# Fitting a minibinder to a hexapeptide-repeat transferase

How does a small protein hold on to a surface that mixes long, positively charged side chains with exposed aromatic and aliphatic ones? That is the problem posed by this site on a hexapeptide-repeat transferase from Bacteroidota. Charges need partners or water, while greasy patches need a cover of matching shape.

Target sequence: MSKIINKTFNKINFIRFYILNYLISTIECGYLKLIGVELGNNCSFRGWTSFKKANDSIIKIDENCRFNSRTTSNRIGIRHKCMLTTFEKDAVLQIGSNSGFSGVSIGCFIKIVIGNNVKVGANVLITDSDWHLDDPRVSGPKPVFIGDNVWLGYGVVVMKGVTIGENSIIGINSVVTKDIPANVLAAGNPCKVIKEMKS

Starting binder, 86 residues: MEQELREYFAEGMDFWYGEPIDPETDVEIEILKDDDDFVVAEAEYKVDGKTKLAVAVLFKDEDGDFFDYNVANDEKQIKRLKQLAN

All structures and binding outcomes here are computational estimates, and none has been measured. Each mutant changes one binder residue and is compared with the parent, the best design so far.

## D68→K

Q: D68, on the binder's fourth strand, rests against the target's Y154 and hydrogen-bonds to its backbone. What does reversing the charge do?

A: Predicted binding is weaker. The mutant has no reliable modelled placement, so its contacts cannot explain why.

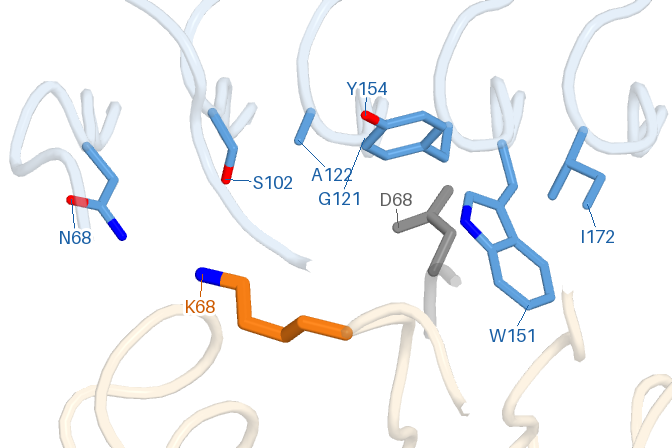
D68→K near the target's W151 and Y154, with the old side chain gray, the new one orange and target residues blue. Only one of the repeated predictions is pictured each time, with dashes for its possible hydrogen bonds; the discussion ignores those that don't recur across predictions.

## W16→Y

Q: W16, in the first helix, lies against the target's G100 and K119, and its backbone bonds to R66. How does tyrosine compare?

A: The mutant is predicted to bind more tightly and becomes the parent. Y16 keeps the same partners, while binder D14 loses a backbone bond to the target's R46. The contacts leave the gain unexplained.

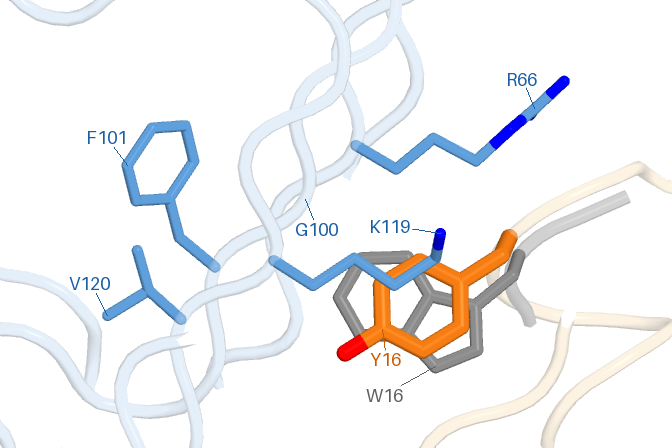
W16→Y beside the target's R66, G100 and K119.

## F15→D

Q: Neighboring F15 nestles among the target's R46, R66, F67 and N68, with a backbone bond to R66. What happens with an acid here?

A: Predicted affinity falls sharply. D15 forms a salt bridge with the target's R46 and a hydrogen bond to its N68, but leaves R66 and F67. These polar links apparently cannot replace the ring's broad coverage.

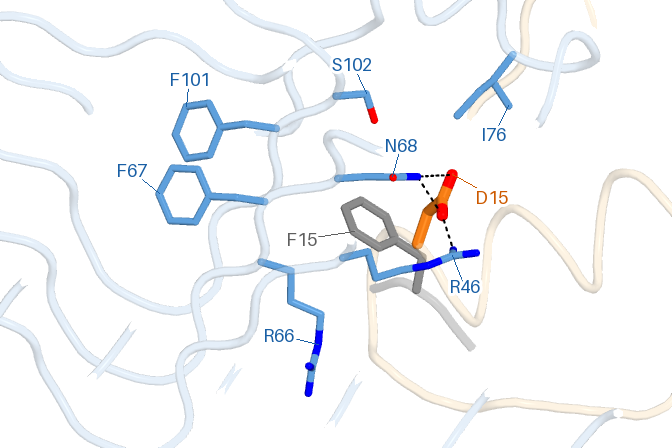
F15→D among the target's R46, R66, F67 and N68.

## Y17→E

Q: Y17, also in the first helix, hydrogen-bonds to the target's K119. How does glutamate fare?

A: Predicted binding is much weaker, and the modelled placement is uncertain. Glutamate could pair with lysine in principle, but there are no dependable contacts to interpret.

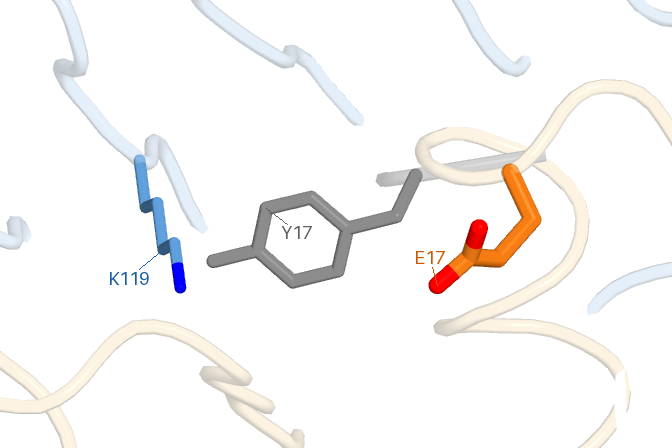
Y17→E with the target's K119.

## V57→L

Q: V57, on the third strand, touches the target's W151. What does one more carbon do?

A: The mutant is predicted to bind far more weakly. L57 keeps W151 and reaches the target's I169, and binder E11 and Q77 gain contacts too. Those additions do not explain the drop, though the larger side chain may disturb the fit.

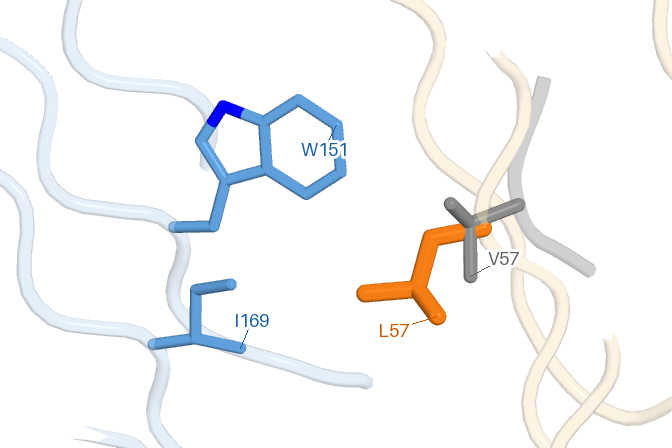
V57→L beside the target's W151 and I169.

## L84→Y

Q: L84, in the second helix, sits against the target's I169 and M197. What if it becomes aromatic?

A: Predicted affinity drops steeply. Y84 keeps I169 but trades M197 for the target's W151, and binder Q77 and Q83 each lose a contact. The ring probably fits this spot less well than leucine.

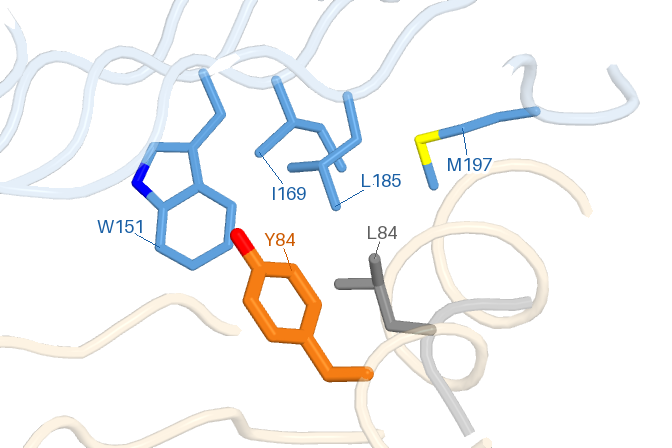
L84→Y near the target's W151, I169 and M197.

## F67→V

Q: The binder's F67, on the fourth strand, leans on the target's Y154 and I172. What follows from shrinking it?

A: Predicted binding is much stronger, and the change is carried forward. V67 touches only I172, but binder F59 now reaches the target's I169 and G171, and binder D68 hydrogen-bonds to the target's W151. Removing bulk may let these neighbors settle closer.

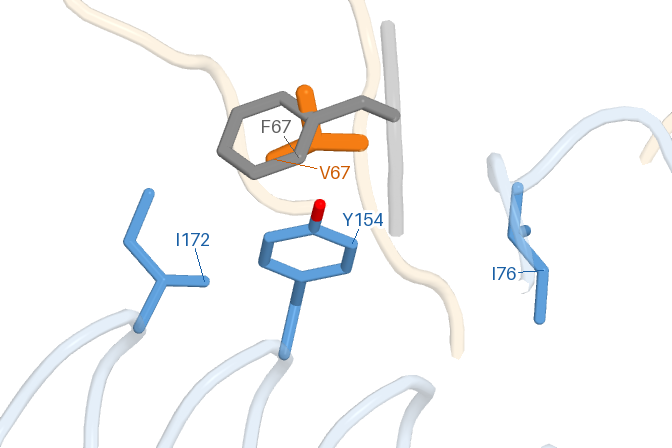
F67→V beside the target's Y154 and I172.

## Q77→M

Q: Q77, in the second helix, touches the target's N149. How does a nonpolar side chain compare?

A: Predicted affinity falls. M77 touches the same residue, so contacts give no clear reason, although an amide may better suit this polar neighbor.

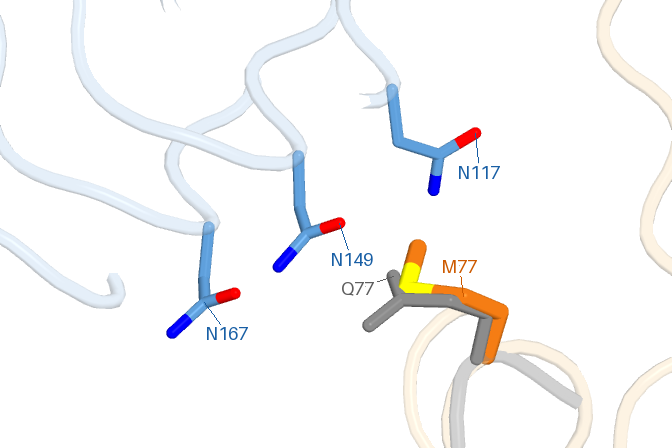
Q77→M near the target's N149.

## R80→N

Q: R80, a turn further along, lies against the target's N167 and bonds to its backbone. What does a short, neutral residue do?

A: Predicted binding is about the same, and the parent stays. N80 keeps the backbone bond. Binder N70, V71 and Q77 gain bonds to the target's K119, while its N149 and M197 each lose a contact, perhaps an even trade.

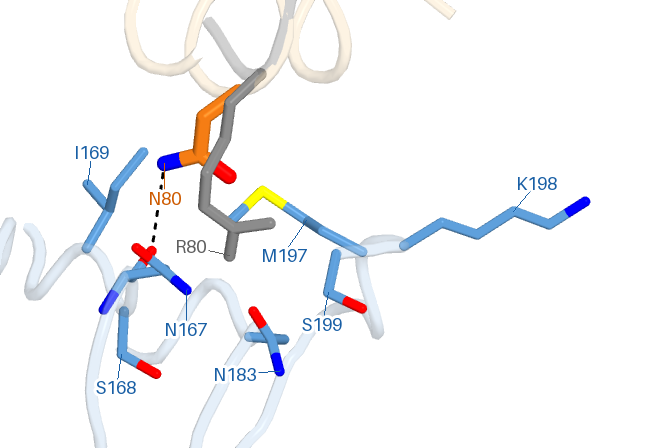
R80→N near the target's N167 and M197.

## D68→Q

Q: Binder D68 now hydrogen-bonds to the target's W151 and the backbone of Y154, and touches G153. How does a longer amide fare?

A: The mutant is predicted to bind more weakly. Q68 still touches all three and adds the target's G121, but both hydrogen bonds vanish, and binder F59 leaves the target's I169. With lysine also disfavored, aspartate's short reach and negative charge seem to suit this spot.

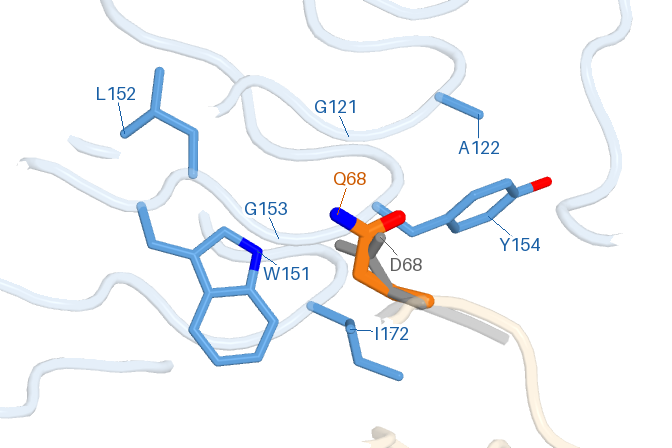
D68→Q among the target's G121, W151, G153 and Y154.

## G18→K

Q: G18, in a binder loop, only grazes the target's R66. What does adding lysine do?

A: Predicted affinity hardly moves, and the change is not kept. K18 lies against R66 but brings two positive charges together, effects that may cancel.

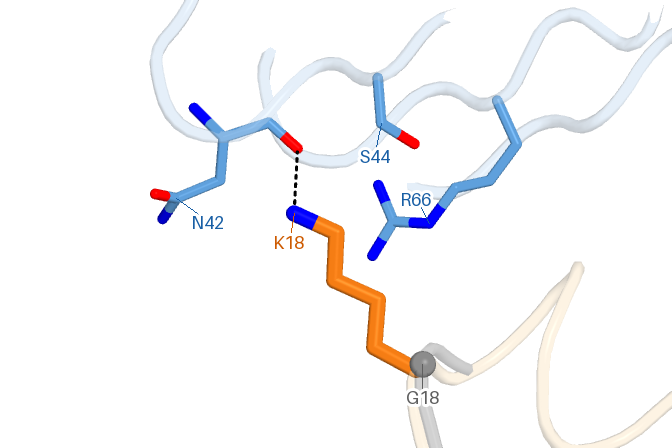
G18→K near the target's R66.

## F15→L

Q: F15 still spans the target's R46, R66, F67 and N68. What happens with a nonpolar residue that has no ring?

A: Predicted binding is far weaker. L15 retains only N68, despite new contacts from binder Y8 and D14. Taken with the aspartate mutant, this suggests that the broad, flat ring matters beyond greasiness alone.

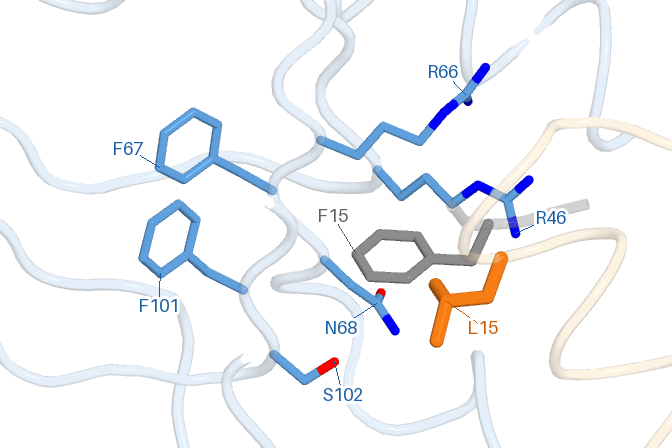
F15→L among the target's R46, R66, F67 and N68.

## N86→D

Q: N86, the binder's C-terminal residue, just brushes the target's K195. What does a negative charge do here?

A: Predicted affinity is essentially unchanged, so the parent stays. D86 remains at the fringe of K195, probably too loosely placed for the attraction to count.

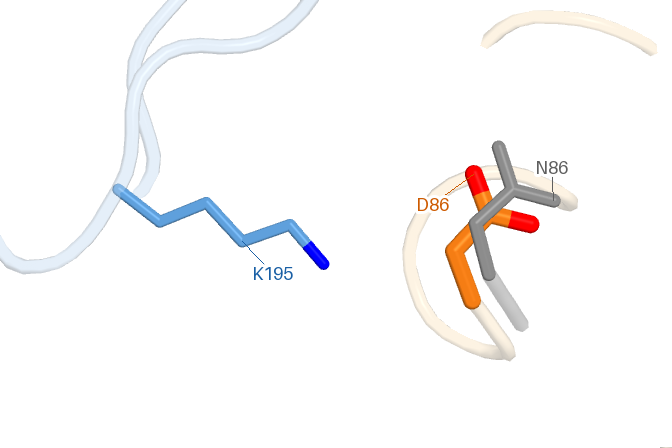
N86→D near the target's K195.

## L84→I

Q: L84 bridges the target's I169 and M197. How does its isomer compare?

A: Predicted affinity falls. I84 keeps I169 and loses M197, although binder N86 gains a backbone bond to the target's K195. Tyrosine also loses M197, so leucine's ability to reach both partners probably matters.

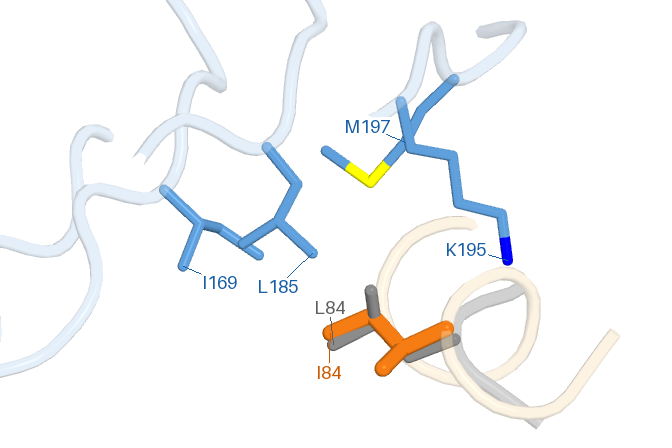
L84→I near the target's I169, K195 and M197.

## V71→I

Q: V71, on the fourth strand, has only glancing contact with the target's K119. What does a slightly larger residue do?

A: Predicted binding holds level, and valine stays. I71 is just as marginal to the interface, which likely explains the indifference.

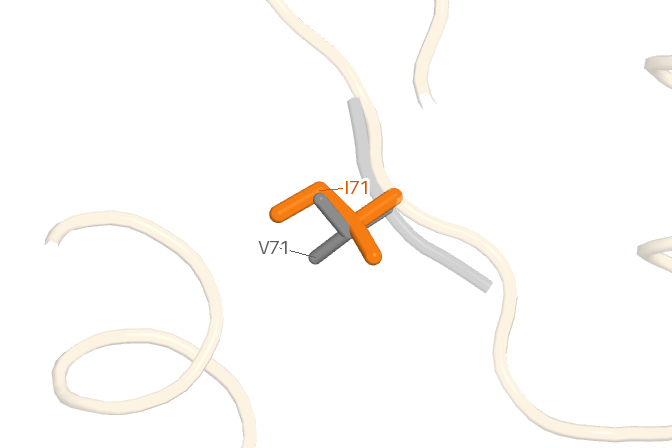
V71→I, with no target residue close enough to be drawn.

## F59→M

Q: F59, on the third strand, covers the target's W151, I169, G171 and I172. What happens with a flexible chain in place of the ring?

A: Predicted affinity rises, making this mutant the parent. M59 keeps W151 and I172, exchanging the other two for the target's G153. Binder F38 now meets the target's L185, and binder V67 reaches its Y154. Methionine may mold to the surface and let its neighbors approach.

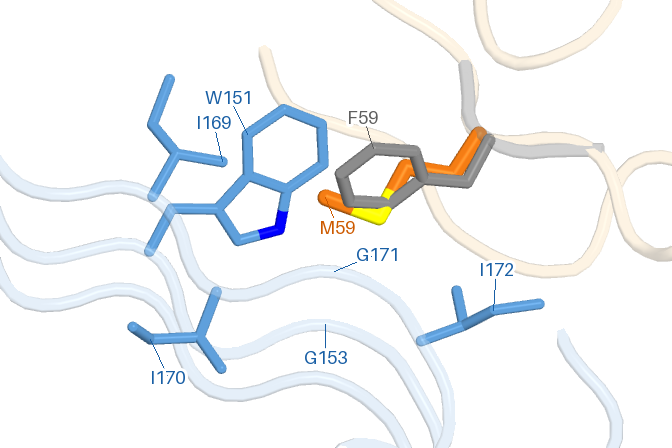
F59→M among the target's W151, G153, I169 and I172.

## R80→M

Q: R80 still touches the target's N167 and bonds to its backbone. What if it stays long but loses its charge?

A: Predicted binding is much the same, and arginine stays. M80 loses the bond but touches the target's N167, M197 and S199, while binder L81 and Q83 gain contacts. Extra packing may offset the loss, and as with asparagine, the charge seems dispensable.

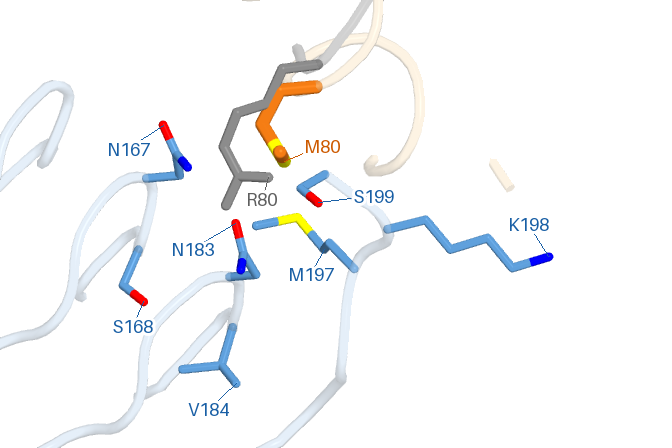
R80→M near the target's N167, M197 and S199.

## The resulting design

The best design carries W16→Y, F67→V and F59→M. It is predicted to bind much more tightly than the starting binder, with a confidently modelled interface.

Its sequence: MEQELREYFAEGMDFYYGEPIDPETDVEIEILKDDDDFVVAEAEYKVDGKTKLAVAVLMKDEDGDFVDYNVANDEKQIKRLKQLAN

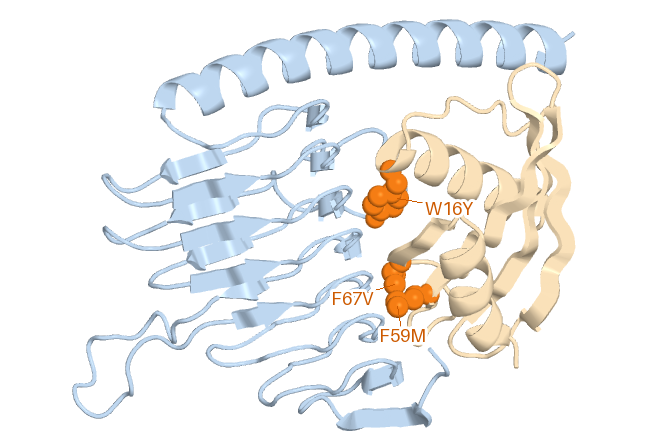
The whole final complex, with the target pale blue, the binder pale orange and the side chains that differ from the start as orange spheres.

## What this target wants

Along the binder's first helix, the predictions favor aromatics: phenylalanine at 15 across the target's R46, R66, F67 and N68, and tyrosines at 16 and 17 by its K119. Binder E7, E11 and D14 add modelled salt bridges to the target's R75 and R46, though these go untested.

Around the target's W151, Y154 and I172, they favor modest nonpolar side chains, with valine at binder positions 57 and 67 and methionine at 59, alongside a hydrogen-bonding aspartate at 68. In the second helix, they prefer glutamine at 77 and a leucine at 84 that spans the target's I169 and M197. Binder positions 18, 71, 80 and 86 tolerate the changes tried.

The predictions argue against swapping the rings at 15 or 17 for acids, adding bulk at 57 or 67, and replacing D68 or L84, even with a close relative. Here, additional contacts alone do not ensure stronger predicted binding.